Reading a three-helix minibinder against a VRR-NUC domain, one design at a time

Target, a VRR-NUC domain-containing protein from Pseudomonadota: MRESKIEAYLVQRVKALGGEVRKVKWIGRNSAPDRIVMLPDNTFWAELKATGEKPTAAQIREHKRMRDMGQRVEVIDSIERIEELLG
Starting binder, a 91-residue minibinder: MSERERGLEELERLLKELEEVAEEILEEVSKVGSEEDLEEVRKQLKSIISAAKKAIKRAKKTGDSAKAAIMISSLISILRYVKMELEELRS

The predicted pose of the binder on its target:
């Protein structure tokens, strides 16, 4: 499944739950996640991937750095993952 | 003051804090980024603040402020992290 289809599903599901998905521009950070999922009691940074794609090594390092600083970062590479997160 | 009124006052305090951090981010972007970067970040921050305002509007309608407070607090944490990253670009 293409990343754009996974994104469309995420947006639809989050809106159905009363939330919002927003794209975020980073300055100086090329491997940071570029979306925020905003839900009541379930707000997090999201890294979207097409089916079968994994985060790059640089993305994995950046996600770890962000988590070490108290940020919640989730990788979303399937509809099943979306349902696990939004459930 | 009722619990409902207290919850709504907390939401307004959280929104004010979110807006203050957003202005601080714009100040940092003006130091390290282009004019185009500043306009794009301004649009993104307005969009995030709009989502927070929608959550407050929903909380006023339902009387349940707890979930909106958690969401806005998470957004404040997110923006403070973004601000810290911009400050590191200057150093």
């Amino acid at each position: 499944m293409r990343e754009s289809k996974i994104e469309a599903y995420l947006v639809q599901r989050v809106k159905a739950l009363g939330g919002e998905v927003r794209k975020v521009k980073w300055i100086g950070r090329n491997s940071a996640p570029d979306r925020i999922v905003m839900l009541p009691d379930n707000t997090f940074w999201a890294e979207l991937k097409a089916t079968g794609e994994k985060p790059t090594a640089a993305q994995i390092r950046e996600h770890k750095r962000m988590r070490d600083m108290g940020q919640r970062v989730e990788v979303i590479d399937s509809i099943e993952r979306i349902e696990e997160l939004l459930g | 003051m009722s619990e409902r009124e207290r919850g709504l006052e907390e939401l307004e305090r959280l929104l004010k804090e979110l807006e203050e951090v957003a202005e601080e981010i714009l100040e940092e972007v003006s130091k390290v980024g282009s004019e185009e970067d500043l306009e794009e970040v301004r649009k993104q921050l307005k969009s995030i603040i709009s989502a927070a305002k929608k959550a407050i509007k929903r909380a006023k309608k339902t009387g349940d402020s707890a979930k909106a407070a958690i969401m806005i607090s998470s957004l404040i944490s997110i923006l403070r992290y973004v601000k810290m990253e911009l400050e590191e670009l200057r150093s």

Every structure and every outcome here is computed; nothing has been measured.

The site on the target mixes charge and grease. Basic residues (R22, K23, K25, R29, R65) sit near acidic E20 and D41, while W26, I27, I36, M38, W45, M66 and M69 offer hydrophobic surface. In the starting model, binder helix 2 runs along E20 to K25, with D37 pairing with K25 and K54 with E20. Helix 3 covers the rest: I78 and V82 meet W45, Y81 meets W26 and the two methionines, and E85 pairs with R29 and R65. Helix 1 adds V29 against I27. Each design below mutates the parent, meaning the best design so far.

With respect to the target, does the I70V, Y81P variant of the starting binder bind more tightly than its parent?
Prediction: No; binding is much weaker, and the parent stays. In the parent, I70 packs on D41, while Y81 packs on W26, M66, M69 and Q71 and hydrogen-bonds to R65. The new model has no trustworthy placement, so its contacts cannot be read. Proline probably disturbs helix 3, since it fits poorly inside a helix.

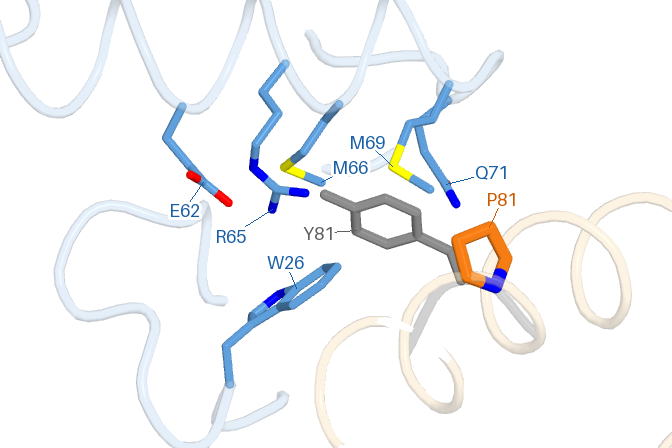
Y81->P on the binder, old side chain gray and new one orange, with target residues including W26, R65, M66 and M69 in blue. These views use one predicted model apiece and draw its polar contacts as dashes; some don't hold up in repeat predictions, and the text doesn't count them.

Does the combination D37K, I70K, Y81W sacrifice binding strength?
Prediction: Yes, strength is sacrificed, and the parent is kept. K37 still touches I27 but loses the salt bridge to K25. K70 gains a salt bridge with D41. W81 picks up W45 but drops W26 and the hydrogen bond to R65. One likely cost is K37, which places positive charge near a target lysine, though the three mutations are not separated.

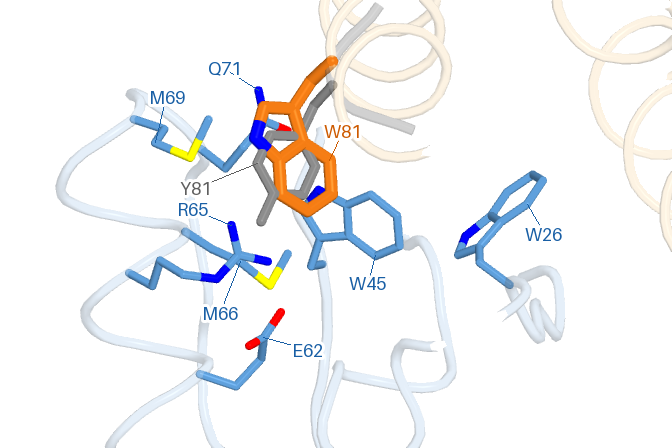
Y81->W on the binder, near target residues W26, W45, R65, M66 and M69.

Is complex formation with the target favoured or disfavoured by Q44S with I70R?
Prediction: Favoured; this design becomes the parent, carrying both mutations. Q44 packs on V24, whereas the S44 side chain hydrogen-bonds to the backbone of K23. R70 keeps I70's packing on D41 and adds a salt bridge. Opposite charges attract, so R70 plausibly helps, but S44 may contribute as much.

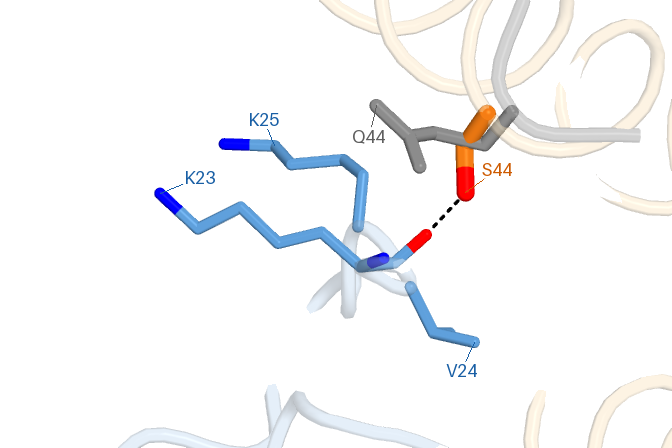
Q44->S on the binder, beside target residues K23, V24 and K25.

Predict the consequence of A51I, V82A and E85D for target engagement.
Prediction: Probably much weaker engagement; the parent is unchanged. I51 keeps A51's contacts with E20 and M38, and D85 keeps the salt bridges to R29 and R65. A82, however, loses V82's packing on W26 and W45. Alanine may simply be too small to cover them. Elsewhere, K54 loses its salt bridge with E20.

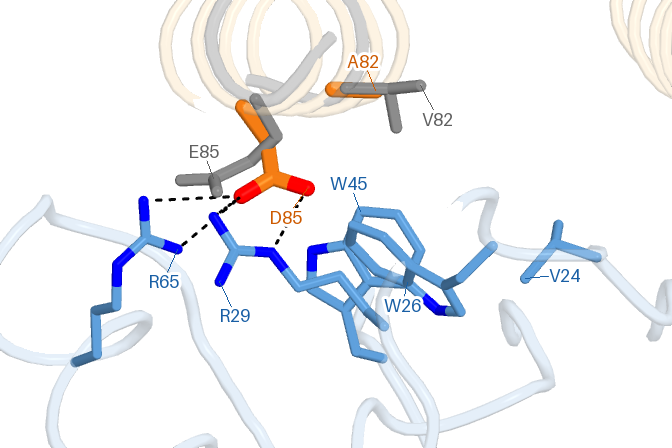
E85->D and V82->A on the binder, with target residues W26, R29, W45 and R65.

Characterise the effect of S47R, I78T and E85Y on binding to the target.
Prediction: Unfavourable: binding suffers badly, and the parent stays. Before the change, S47 hydrogen-bonds to R22 through both backbone and side chain, I78 packs on I36 and W45, and E85 packs on W26 and pairs with R29 and R65. No reliable pose shows what replaces these. R47 would bring positive charge towards R22, a probable repulsion.

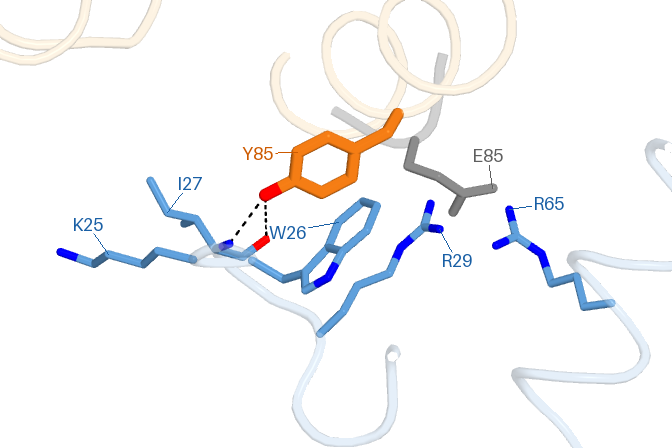
E85->Y on the binder, near target residues W26, I27, R29 and R65.

With respect to the target, does the A55L, Y81F variant bind more tightly than the parent?
Prediction: Yes, it binds more tightly, and both mutations carry forward. A55 has no steady contact with the target; L55 makes light contact with G18 and E20. F81 keeps Y81's packing on W26, M66, M69 and Q71. The aromatic ring seems to matter more here than the hydroxyl, although the gain could equally come from L55.

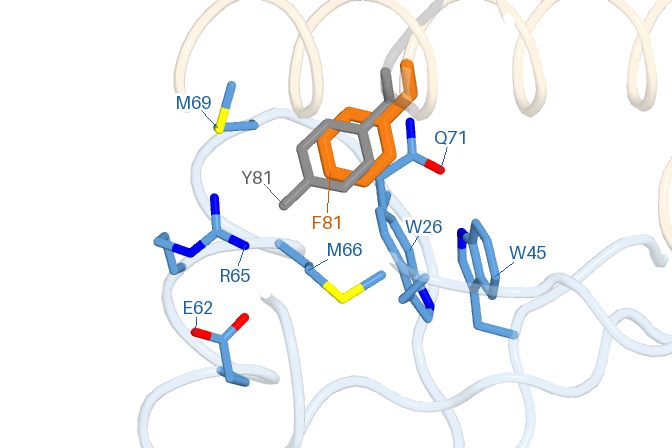
Y81->F on the binder, among target residues W26, W45, R65, M66 and M69.

Does K54Y, L75F, F81L sacrifice binding strength?
Prediction: Yes, a great deal of strength is sacrificed; the parent remains. In the parent, K54 lies near like-charged R22, L75 packs on M38, and F81 covers W26, M66, M69 and Q71. The new side chains cannot be placed with confidence. Leucine has no aromatic ring to offer W26, which may hurt, but any of the three could be responsible.

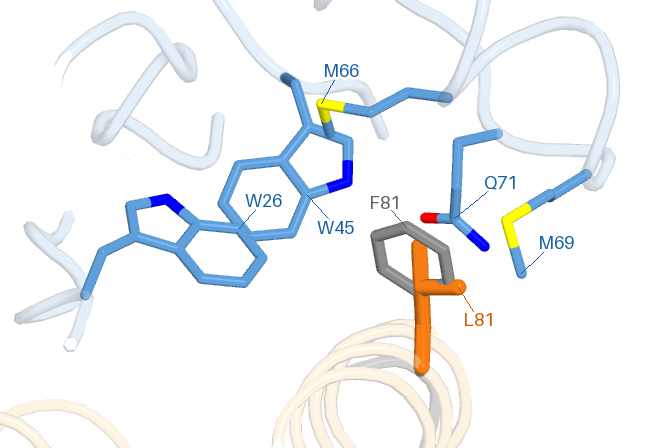
F81->L on the binder, laid onto the earlier design's pose, with target residues W26, W45, M66, M69 and Q71.

Is complex formation favoured or disfavoured by V29Y with S47E?
Prediction: Strongly disfavoured, so the parent is retained. Y29 still packs on I27. E47 packs on R22 but loses both of S47's hydrogen bonds to it. D37 trades its contact with I27 for a salt bridge with K25, and V41 also leaves I27. Tyrosine is much larger than valine, so crowding beside I27 is a possible cause.

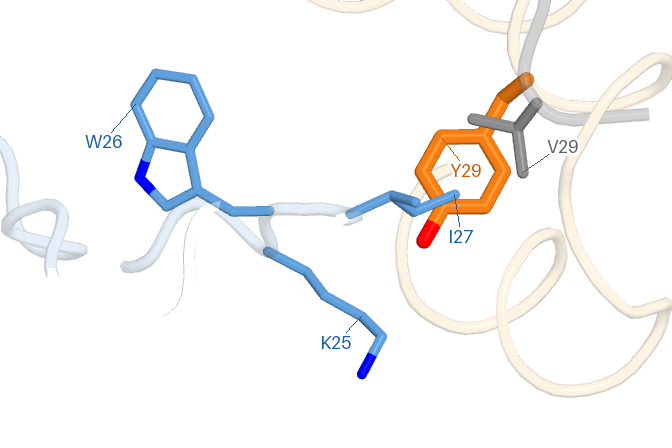
V29->Y on the binder, near target residues K25, W26 and I27.

Predict the consequence of R58L and L75F for target engagement.
Prediction: Probably much weaker engagement; the parent stands. The R58 side chain hydrogen-bonds to the backbone of G18 and forms a salt bridge with E20, while L75 packs on M38. The new pose is too uncertain to interpret. Still, leucine can make neither of arginine's polar contacts, a likely part of the loss.

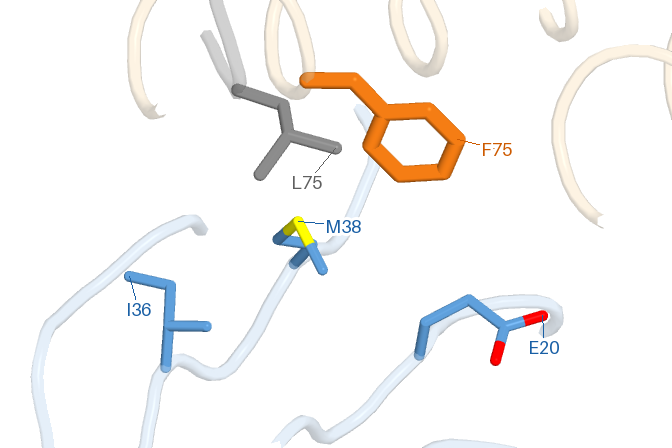
L75->F on the binder, beside target residues E20, I36 and M38.

Characterise the effect of V41L and R70H on binding to the target.
Prediction: Unfavourable: binding suffers, and neither mutation is kept. V41 packs on K25 and I27; L41 only grazes K25. H70 replaces R70's salt bridge and packing on D41 with a hydrogen bond. Histidine is usually less charged than arginine, so its hold on D41 is probably weaker. New contacts from S77 to Q71 and L89 to G28 do not make up the difference.

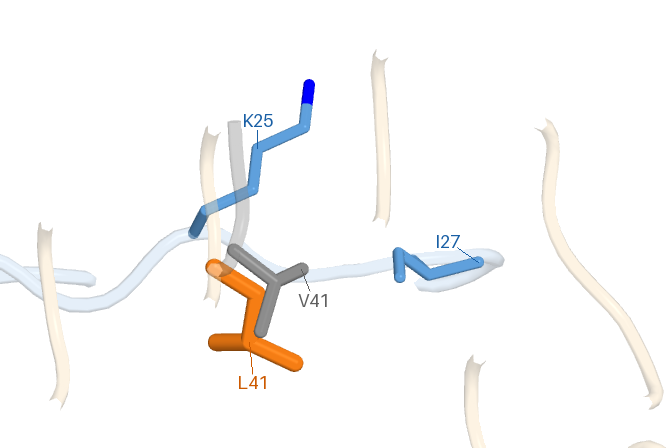
V41->L on the binder, with target residues K25 and I27.

With respect to the target, does the A51V, L89R variant bind more tightly than the parent?
Prediction: No; binding is much weaker, and the parent stays. Yet V51 keeps A51's contacts with E20, R22 and M38, and R89 still packs on I27 while its side chain hydrogen-bonds to the backbone there. K54 even gains a salt bridge with E20. The contacts do not explain a loss this large.

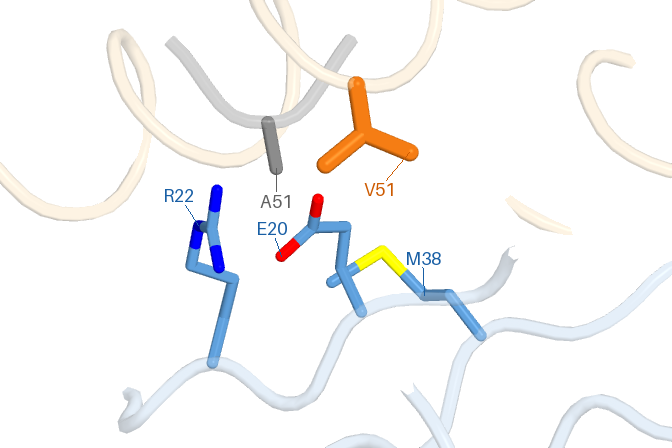
A51->V on the binder, near target residues E20, R22 and M38.

Does S44Q with R70I sacrifice binding strength?
Prediction: Yes, strength is sacrificed; the parent keeps S44 and R70. Q44 packs on V24 and K25 and holds the hydrogen bond to the backbone of K25, but loses the one to K23. I70 only skims D41 and, being uncharged, cannot form R70's salt bridge, which may account for some of the loss.

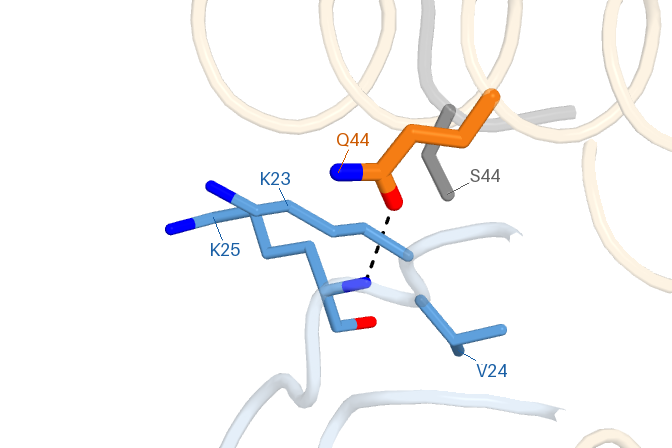
S44->Q on the binder, beside target residues K23, V24 and K25.

Is complex formation favoured or disfavoured by S44Q, K67R and E85Q together?
Prediction: Disfavoured; the parent is unchanged. Q44 makes the same exchange as in the previous design. R67 keeps K67's packing on P40 and adds a salt bridge with D41, while R70 stops packing there. Q85 stays on W26 but replaces salt bridges to R29 and R65 with hydrogen bonds. The contacts do not single out a cause.

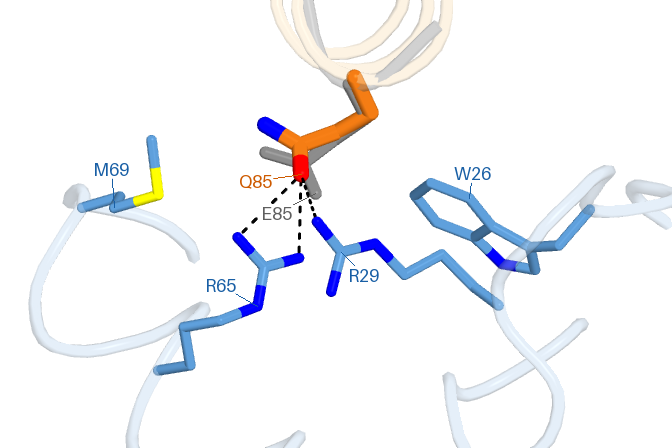
E85->Q on the binder, with target residues W26, R29, R65 and M69.

Predict the consequence of V29I and F81H for target engagement.
Prediction: Probably much weaker engagement, and the parent stays. I29 keeps V29's packing on I27. H81 touches only Q71, giving up W26, M66 and M69. Histidine is more polar than phenylalanine and so likely suits this greasy patch less well. E40 also loses a salt bridge with K25.

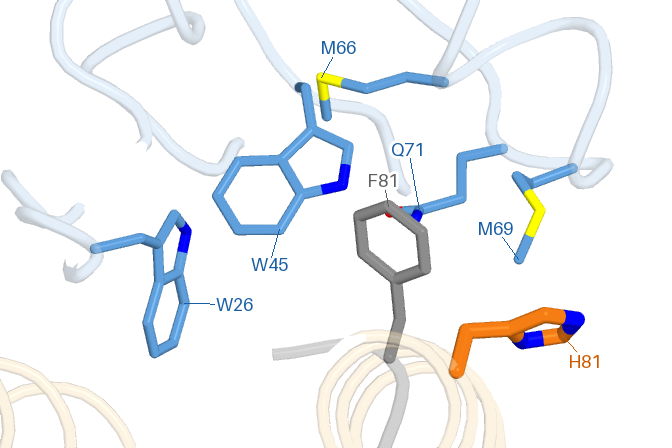
F81->H on the binder, among target residues W26, W45, M66, M69 and Q71.

Characterise the effect of V29I, F81L and E85A on binding to the target.
Prediction: Unfavourable: binding suffers severely, and the parent is kept. V29 packs on I27, F81 on W26, M66, M69 and Q71, and E85 on W26 with salt bridges to R29 and R65. The replacements have no dependable pose. Alanine cannot make polar side-chain contacts with those arginines, a probable contributor alongside the missing aromatic ring.

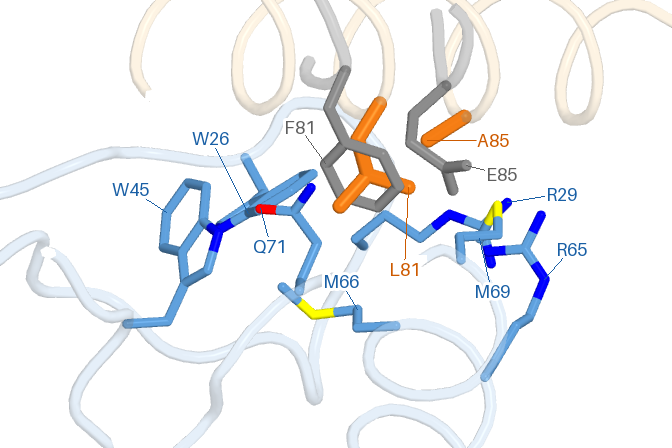
F81->L and E85->A on the binder, with target residues W26, R29, R65, M66 and M69.

With respect to the target, does the S44W, K54D, S74Q variant bind more tightly than the parent?
Prediction: No; binding is much weaker, and the parent remains. W44 packs on V24 and K25 but loses the hydrogen bond to the backbone of K25. Q74 stays packed on T43 and adds hydrogen bonds to it. D54 sits close to E20, and repulsion between the two negative charges is a plausible penalty.

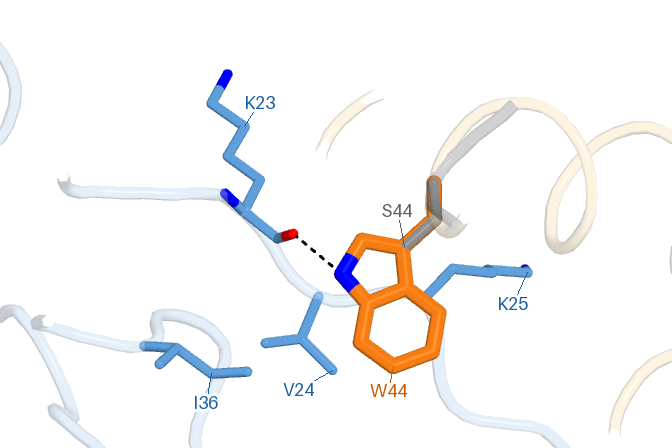
S44->W on the binder, near target residues K23, V24, K25 and I36.

Does R70T with E85Q sacrifice binding strength?
Prediction: No, strength is about preserved, but without a gain the parent stays. T70 packs on P40 and D41 without R70's salt bridge. Q85 keeps its place on W26 and hydrogen-bonds to R29 and R65 in place of E85's salt bridges. A polar, uncharged residue may be adequate at position 85, unless one mutation masks the other's effect.

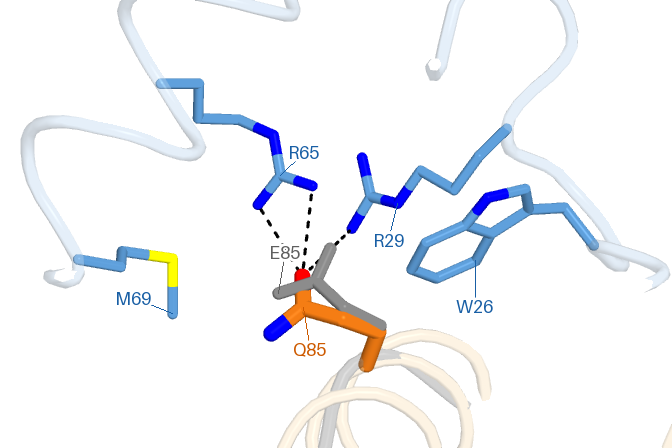
E85->Q on the binder, beside target residues W26, R29, R65 and M69.

Is complex formation with the target favoured or disfavoured by V29A, I78M and E85N?
Prediction: Favoured; all three mutations enter the parent. A29 touches I27 only lightly. M78 keeps I78's packing on I36 and W45 and adds F44. N85 stays on W26 and hydrogen-bonds to R65, but loses R29. D37 also gains a salt bridge with K25. Methionine's longer side chain may explain the extra reach, though the gain belongs to the set.

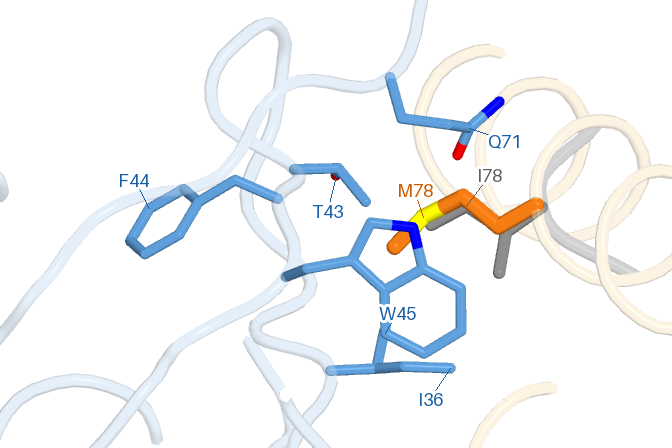
I78->M on the binder, with target residues I36, T43, F44, W45 and Q71.

That last design is the best overall, and it is predicted to be far better than the starting binder. It differs by V29A, Q44S, A55L, I70R, I78M, Y81F and E85N.

Final binder: MSERERGLEELERLLKELEEVAEEILEEASKVGSEEDLEEVRKSLKSIISAAKKLIKRAKKTGDSAKAARMISSLISMLRFVKMNLEELRS

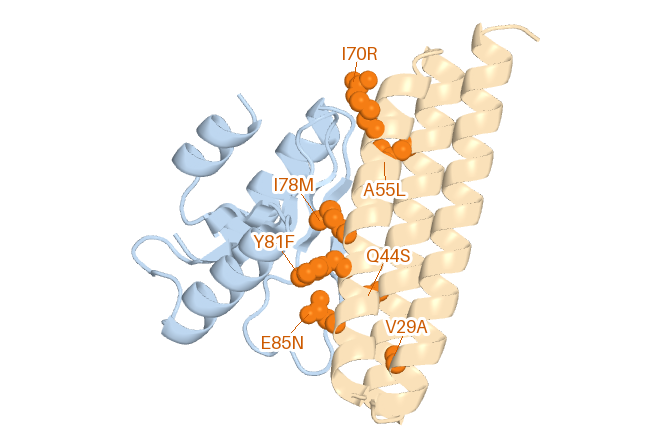
The whole final complex, target pale blue and binder pale orange, with side chains that differ from the start shown as orange spheres.

What does this target want from a binder? The predictions favor an aromatic residue at 81, set against W26, M66 and M69. Phenylalanine is in the best design, while every design with proline, leucine or histidine there fares far worse, always alongside other mutations. Next to it, V82 packs on W26 and W45, and the one design that shortens it to alanine loses badly. At 78, a long hydrophobic side chain such as methionine can reach I36, F44 and W45.

Along helix 2, the models favor small S44 near K23 to K25; both designs that return it to glutamine are weaker. S47 hydrogen-bonds to R22, and arginine or glutamate there appears only in poor designs. R58 suits G18 and E20, and D37 suits K25. Keep positive charge away from K25 and R22 where possible, and negative charge away from E20, although K54 is tolerated near R22.

At 70, arginine pairs well with D41, but threonine in a design of equal predicted strength shows that the salt bridge may not be essential. At 85, asparagine or glutamine can serve in place of glutamate, so full charge seems unnecessary beside R29 and R65. Position 29 appears to need little bulk: alanine is in the best design, while isoleucine and tyrosine occur only in much weaker ones. Because mutations came in groups, these are leanings to test one at a time, not settled rules.